A phenylalanine on a beta strand, flanked by methionines, marks the middle of the site explored here. The target is FlgA, a flagellar basal body P-ring formation protein from Paraglaciecola, and the binder is a nanobody. All the structures and binding outcomes that follow come from computation, and none has been measured.

Target sequence: MYIGITAADENNLIKQQLSSQAEQFVLGQLDPNNDKTIDAVAMPIDERVHVPVCSSELTFSSSPEALSQSNVMVKAQCSDNDWYMFMVVKATETQPVVILSSAVSPGTLLTTDNVHVVKMDKKRLRSTTFADIEDVVGARIKRRVSAGRPVNPNNLCYVCKGDNVTISAGNLSMRVKTNGFALEDGRMGETIQVENRRSSKKIYARVVGTGQVEIGI

Starting nanobody: QVKLEESGGGLVQAGGSLRLSCAASERSSSLSTAAWFRQAPGAEREFVAVILLRLGVTYYADSVKGRFTISRDNAKVTVYLQMNNLKREDTAVYFCAVRPFPQLPSGNEDLYYWGQGTQVTVSS

Predicted complex (target, then binder):
């Protein structure tokens, strides 16, 4: 099988390379330590523009004012033929955010089927969010939330007030489990008051899982 | 096609100010980019400033940064160049250029609409 490359295909490859180089330049200026998540996307180069081959390495420059904008203007230059072009790279700092895939009612259990991760613009986030599905799966929603909204830590409980819970007591050599119910909402690792169903005693226990609390001996 | 009317050039003392205007004859919705270039006698045309008309993003040549300001009035498709603290080296014919796309490549002159130019002369 033989694959031919046309002149139009070759110039499109040159434009893709130029766009990628502009994007990498902007990333290098905004995230020199590579410790952020930045989407940098060059605006498409118009089909009528011809990008000549540059025998030497292209150079890129921008200004501090331009680099502070979401739409960063850059200058690409070839020293061999005095060719240059101004381009625009849209730069957005993002972070992973767990969002609801569908609307959920109070008491809904979060599972891998009703949440997912998207990249969201960091500047548009108003509150604390979760980056990882593992941090929300097994919790329940306390108040109604619409599809596409971020999961808020304050709207979750791993053990919710009124829940039946398994209360574990003891150490690695002897462990006793009994049933009770939660007297308050609890997040993972939080100490909450629970009531032992058999004895009716109120005790403090640490949330260690969905519907599970633990007390030390 | 697009006709450009430039105005505001003239003679000014060093340290003075001028405001250039460039008015396009057609609706701005088809235009993406406006720029100013200048050409001194015996020199090549050089870039001065650029603005993206929808986004308002600007960029300046190093020789004019801090002294010149490009702006626009999208309602009339008018582009301005405010020139402050003028120097003798700023003496040139100033051209406005507009394009229907965001890139400003050198060359491909037939892809741009050019004004006829307006003379700016800075005296000592």
């Amino acid at each position: 099988m033989y694959i031919g490359i046309t002149a139009a295909d070759e110039n499109n490859l040159i434009k893709q390379q130029l766009s990628s180089q502009a994007e990498q330049f902007v990333l290098g200026q905004l995230d020199p330590n590579n410790d952020k998540t930045i989407d940098a996307v060059a605006m498409p180069i118009d089909e009528r523009v011809h990008v000549p081959v540059c025998s030497s390495e292209l150079t890129f420059s921008s200004s501090p004012e331009a680099l502070s904008q979401s739409n960063v203007m850059v200058k690409a230059q070839c020293s061999d033929n005095d060719w240059y072009m101004f381009m625009v790279v849209k730069a957005t700092e993002t972070q992973p955010v767990v969002i609801l895939s569908s609307a959920v009612s109070p008491g809904t259990l979060l599972t891998t089927d009703n949440v997912h991760v998207v990249k969201m613009d960091k500047k548009r986030l108003r509150s604390t969010t979760f980056a990882d599905i593992e941090d929300v799966v097994g919790a329940r929603i306390k108040r109604r939330v619409s599809a596409g909204r971020p999961v808020n830590p304050n709207n979750l409980c791993y053990v919710c007030k009124g829940d039946n819970v398994t209360i574990s007591a003891g150490n690695l050599s002897m462990r006793v489990k009994t049933n009770g119910f939660a007297l308050e909402d609890g997040r993972m690792g939080e100490t909450i008051q629970v009531e032992n169903r058999r004895s009716s005693k109120k005790i403090y226990a640490r949330v260690v899982g969905t519907g599970q609390v633990e007390i030390g001996i | 096609q697009v006709k450009l009317e430039e105005s505001g050039g003239g003679l000014v003392q060093a340290g003075g100010s001028l405001r250039l205007s460039c008015a396009a004859s057609e609706r701005s919705s088809s235009l993406s980019t406006a720029a100013w270039f200048r050409q001194a006698p015996g020199a090549e045309r050089e870039f001065v400033a650029v603005i993206l008309l929808r986004l308002g993003v600007t960029y300046y040549a190093d020789s004019v940064k801090g002294r010149f300001t490009i702006s626009r009035d999208n309602a009339k498709v008018t582009v301005y160049l405010q020139m402050n603290n003028l120097k003798r080296e700023d003496t040139a014919v100033y051209f406005c250029a507009v394009r229907p796309f965001p890139q400003l490549p050198s060359g491909n002159e037939d892809l741009y609409y050019w004004g006829q130019g307006t003379q700016v002369t800075v005296s000592s």

Numbering runs sequentially along each chain, with no antibody scheme. That phenylalanine is the target's Phe86, and at the start the binder's Phe47, Tyr59 and Leu104 all rest against it. The binder's CDR3 loop hydrogen-bonds to the backbone of target Tyr84 and Phe86, while CDR2 covers target Asn71, Met73 and Val88. Every mutation is in the binder, and each design builds on the best design so far.

## Design 1: Two CDR2 leucines

L52V/L55K ranks lower than the starting nanobody. Binder Leu52 lies against target Met73 and Val88, which the shorter valine hardly reaches. Lys55 likewise only grazes target Asn71, where leucine fits closely. Binder Val57 picks up Asn71, but the looser packing overall probably costs more.

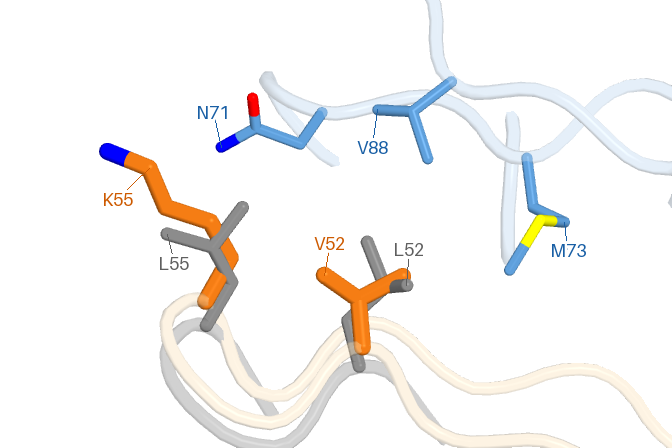
L52V/L55K beside target Asn71, Met73 and Val88, with old side chains in gray, new ones in orange and target residues in blue. Dashes in these pictures mark polar contacts in a single prediction; some don't hold up in repeat predictions, and the text doesn't count them.

## Design 2: A tyrosine and a proline

With Y59V/P105G, predicted binding is greatly reduced. No reliable pose emerges, so only the old contacts can guide us. In CDR2, Tyr59 spans target Ser62, Met73 and Phe86; in CDR3, Pro105 sits on target Val49 and Met85. Both replacements remove hydrophobic surface, and glycine may also loosen the loop.

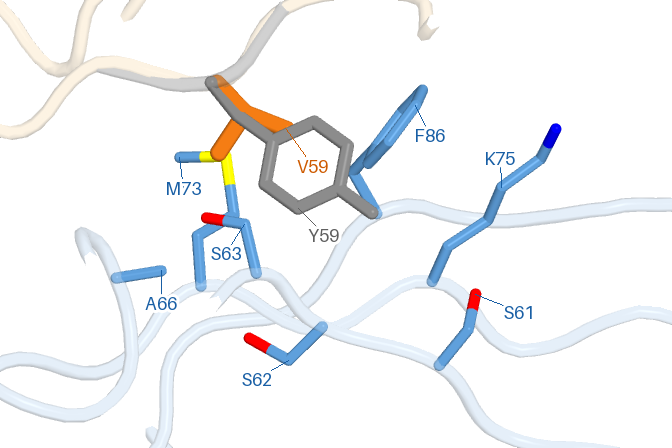
Y59V laid onto the earlier pose, near target Ser62, Met73 and Phe86.

## Design 3: Methionine at 52, tyrosine at 108

L52M/N108Y is inferior by the score. Met52 keeps leucine's contacts and adds target Met43. In CDR3, Asn108 only brushes target His50, whereas tyrosine leans on it and hydrogen-bonds to its backbone. Binder Leu111 loses target Arg48, but the contacts, mostly gains, do not explain the drop.

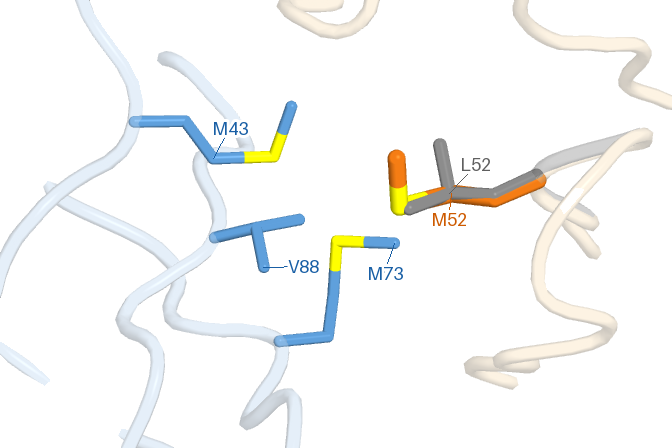
L52M with target Met43, Met73 and Val88.

## Design 4: Glycine at 30, tryptophan at 59

S30G/Y59W improves predicted binding and becomes the best design so far. Position 30, in CDR1, has no lasting target contact as either residue. Trp59 keeps tyrosine's partners, and its wider ring also reaches target Ser61 and Lys75. That coverage is a plausible cause, though an indirect effect of the glycine cannot be excluded.

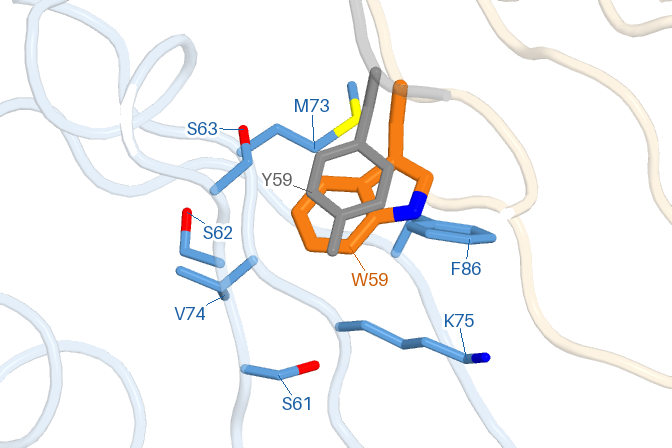
Y59W among target Ser61, Ser62, Met73, Lys75 and Phe86.

## Design 5: Exchanging valine and proline

V57P/P105V leaves predicted binding about unchanged, so design 4 stays in place. Pro57 touches target Met73 just as valine does. Val105 keeps target Val49 and Met85 and adds Trp83, while binder Asn108 gains a hydrogen bond to the target's His50 backbone. In this setting, these small nonpolar residues seem to do similar jobs.

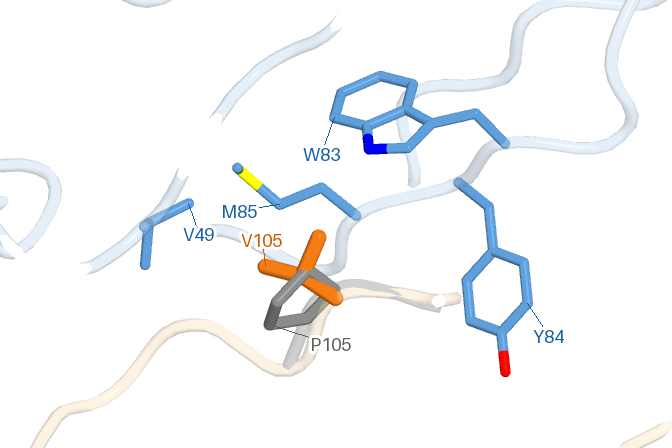
P105V beside target Val49, Trp83 and Met85.

## Design 6: Moving a CDR3 proline

Predicted binding is weaker with P100A/S106P. Pro100 only skims target Arg48, and alanine makes no steady contact. Ser106 hydrogen-bonds to the backbone of target Tyr84, partly through its own backbone; Pro106 still touches Tyr84 but loses those bonds. Proline has neither a backbone NH nor a hydroxyl, which probably makes it a poor partner for this strand. Binder Leu52 also slips off target Val88.

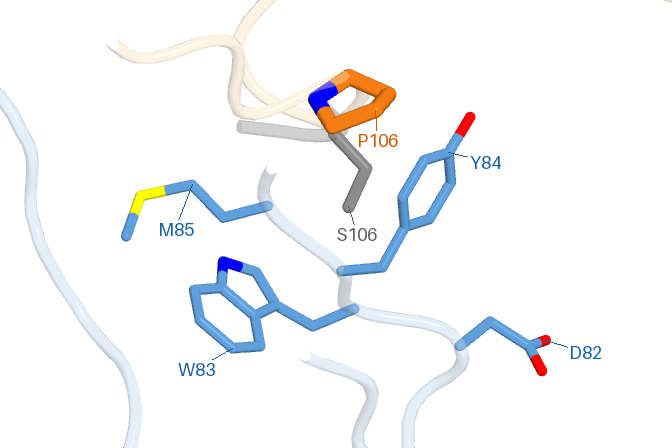
S106P next to target Asp82, Trp83, Tyr84 and Met85.

## Design 7: Isoleucine at 55, arginine at 106

L55I/S106R ranks below design 4. Ile55 meets target Asn71 as leucine does. Arg106 retains the backbone pairing with target Tyr84 and gives up serine's other bond there, instead reaching target Asp82 for a salt bridge and a hydrogen bond. An exposed salt bridge often earns little, but the contacts do not reveal which mutation is responsible.

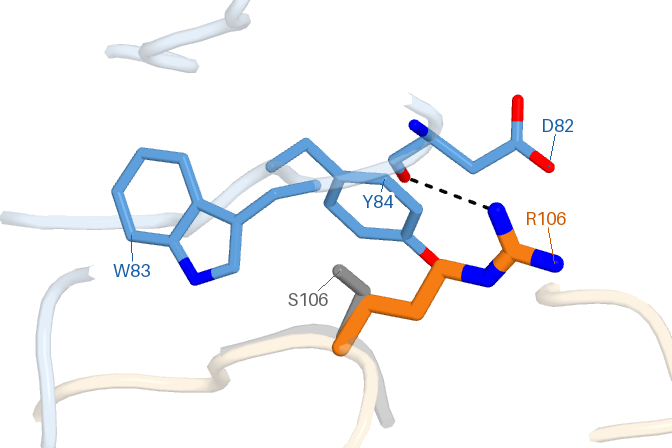
S106R with target Asp82, Trp83 and Tyr84.

## Design 8: Smaller residues in CDR3

L104S/N108G is predicted to be severely damaging, and the complex has no trustworthy pose. Leu104 normally pairs its backbone with target Phe86 and lays its side chain against that residue, whereas Asn108 barely meets target His50. Losing the leucine's hydrophobic bulk is the likelier cause, although glycine could also unsettle the loop.

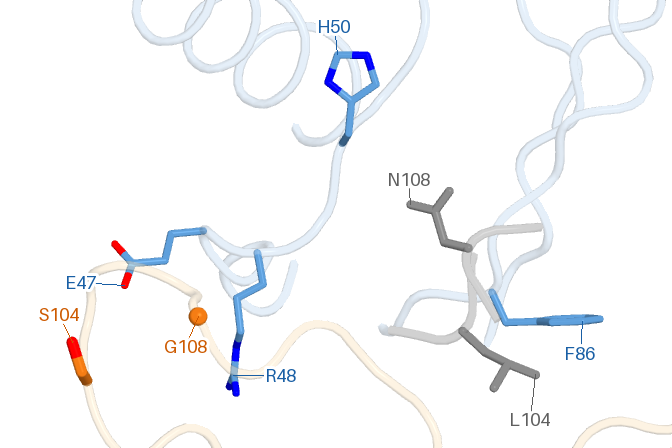
L104S/N108G laid onto the earlier pose, with target Glu47, Arg48, His50 and Phe86.

## Design 9: Glycine at 52, asparagine at 104

L52G/L104N ranks far lower. The nanobody adopts a different pose, in which Gly52 grazes target Glu134 and Asn104 has no stable partner. Leu52's packing against target Met73 and Val88 is gone, as is Leu104's hold on Phe86. Removing both hydrophobic side chains apparently leaves too little to keep the binder at this site.

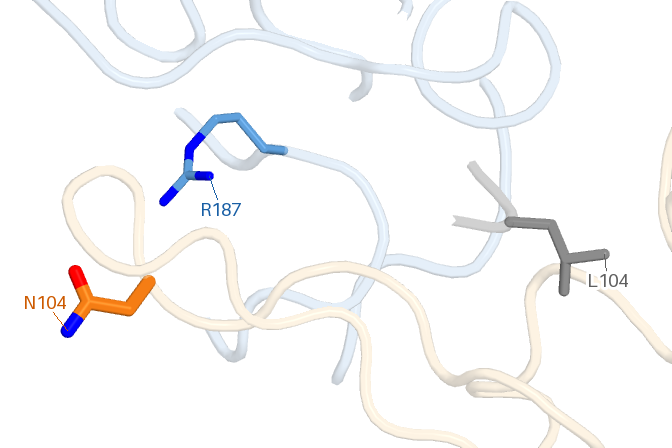
L104N near target Arg187, with the old binder laid onto the new pose.

## Design 10: Proline at 57, alanine at 101

Predicted binding is stronger with V57P/F101A, which replaces design 4 as the best design so far. Pro57 now touches target Asn71 as well as Met73. Phe101 lies across target Asp46, Arg48 and Val49, while alanine keeps only Asp46.

Elsewhere, binder Arg99 forms a salt bridge with target Asp46, Gln103 reaches target Met87, and Ser106 adds a backbone hydrogen bond to target Trp83. Removing a bulky ring from this charged loop may let CDR3 settle better, though neither mutation is tested alone.

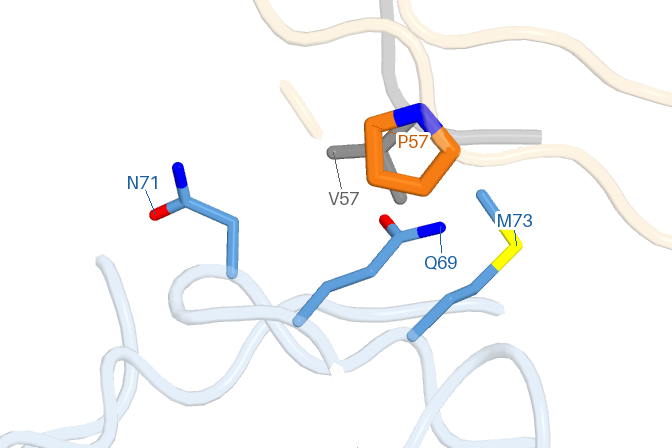
V57P beside target Gln69, Asn71 and Met73.

## Design 11: Tyrosine at 59, valine at 105

W59Y/P105V sharply reduces predicted binding. Tyr59 retains most of tryptophan's packing and hydrogen-bonds to target Ser61, while Val105 again adds target Trp83. Nearby, binder Ser106 and Asn108 lose their hydrogen bonds to target Trp83 and His50, and binder Arg99 sits close to the like-charged target Arg48. This suggests a disturbed CDR3. Since Val105 is tolerated in design 5, any cost it carries would depend on its surroundings.

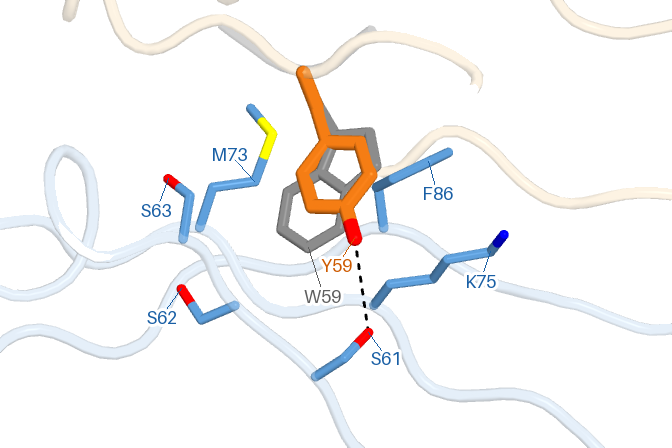
W59Y with target Ser61, Ser62, Met73, Lys75 and Phe86.

## Design 12: Leucine at 57, arginine at 106

P57L/S106R is predicted to be tolerated, ranking about level with design 10, which is kept. Leu57 adds target Gln69 to proline's contacts. Arg106 again forms a salt bridge with target Asp82 and preserves the backbone bonds to Trp83 and Tyr84. Binder Arg99 once more approaches target Arg48, and that repulsion may offset any gain.

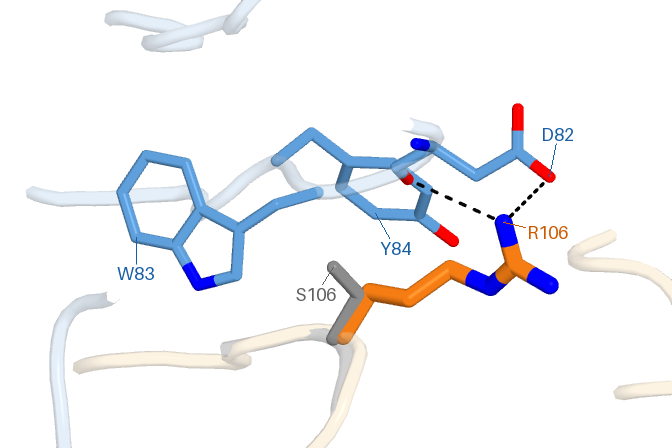
S106R alongside target Asp82, Trp83 and Tyr84.

## Design 13: Tyrosine at 103, proline at 106

Q103Y/S106P is far inferior by the score and yields no dependable pose. Gln103 hydrogen-bonds to the backbone of target Pro44 and Asp46 while nestling against Ile45, Met85 and Met87. A rigid tyrosine is unlikely to reproduce that fit. With proline probably disrupting the Tyr84 pairing as in design 6, two anchors may fail together.

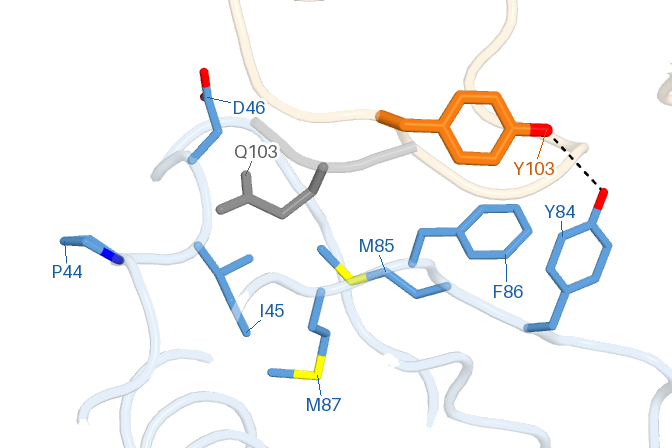
Q103Y near target Pro44, Ile45, Asp46, Met85 and Met87.

## Design 14: Tyrosine at 59, isoleucine at 99

W59Y/R99I is predicted to be advantageous and takes over as the best design so far. Tyr59 hydrogen-bonds to target Ser61 and covers Ser62, Met73, Lys75 and Phe86. Ile99 gives up the salt bridge to target Asp46 and makes no steady contact, but binder Pro100 gains a backbone hydrogen bond to target Arg48. CDR2 shifts too: Leu52 trades target Met73 for Met43, and Pro57 reaches Val88.

Tyr59 makes the same contacts in design 11, so the difference between the two probably lies in CDR3. Removing a positive charge near target Arg48 may matter more than the lost salt bridge.

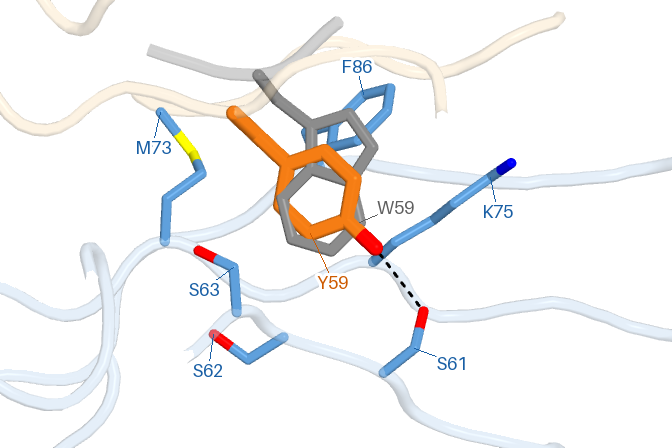
W59Y surrounded by target Ser61, Ser62, Met73, Lys75 and Phe86.

## Design 15: Valine at 59, isoleucine at 104

Y59V/L104I makes predicted binding much weaker, and design 14 is retained. Ile104 preserves leucine's backbone bond and packing with target Phe86. Val59 still touches target Met73 and Phe86 but loses Ser61, Ser62 and Lys75, and binder Val50 loses Met73 and Phe86. The missing aromatic ring is the likelier cause, consistent with design 2, though isoleucine's branching could contribute.

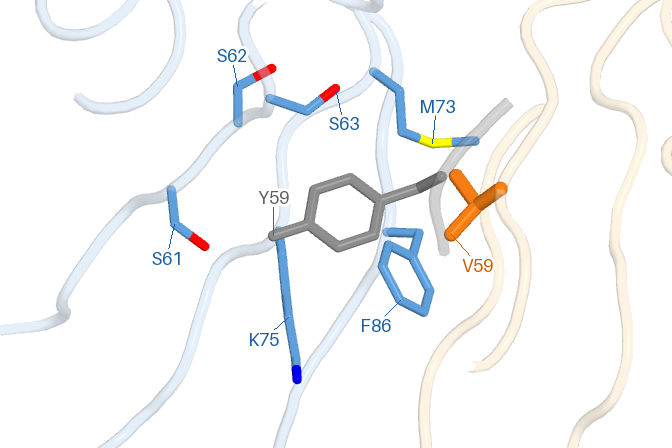
Y59V with target Ser61, Ser62, Met73, Lys75 and Phe86.

## What this target wants

The best design overall is design 14, which ranks far above the start and has a confidently modelled interface. It carries S30G/V57P/R99I/F101A, with position 59 back at its original tyrosine.

Final nanobody: QVKLEESGGGLVQAGGSLRLSCAASERSSGLSTAAWFRQAPGAEREFVAVILLRLGPTYYADSVKGRFTISRDNAKVTVYLQMNNLKREDTAVYFCAVIPAPQLPSGNEDLYYWGQGTQVTVSS

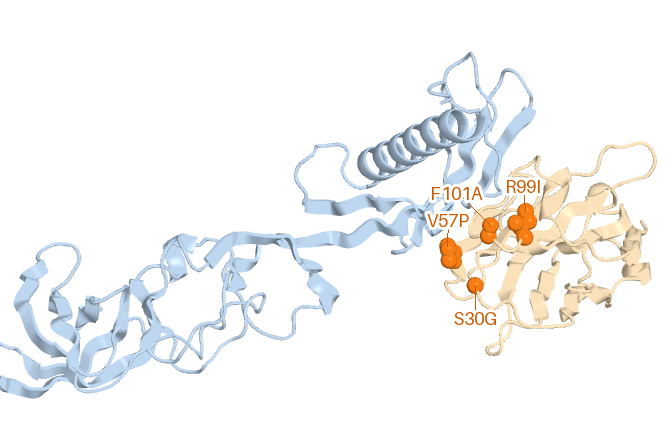
The final complex, with the target in pale blue, the binder in pale orange and side chains that differ from the start as orange spheres.

Because mutations come in pairs, lessons about single positions remain inferences. The predictions favor a CDR3 that pairs with the target's Tyr84–Phe86 strand: leucine at 104 against Phe86, a residue with a free backbone NH, such as serine, at 106, and glutamine at 103 to bond with the backbone of Pro44 and Asp46. Proline at 105 is the safest cover for target Val49 and Met85.

In CDR2, they favor an aromatic residue at 59, tyrosine or tryptophan, spanning target Ser61 to Phe86 across Met73 and Lys75. Leucines at 52 and 55 complete the nonpolar face, and position 57 accepts several hydrophobic residues. Near target Asp46 and Arg48, they lean toward a small residue at 101 and an uncharged one at 99.

They argue against valine at 59, polar residues at 104, proline at 106 and shrinking Leu52. Extra contacts and new salt bridges do not reliably improve predicted binding, so preserving the strand pairing and the packing around Phe86 comes first.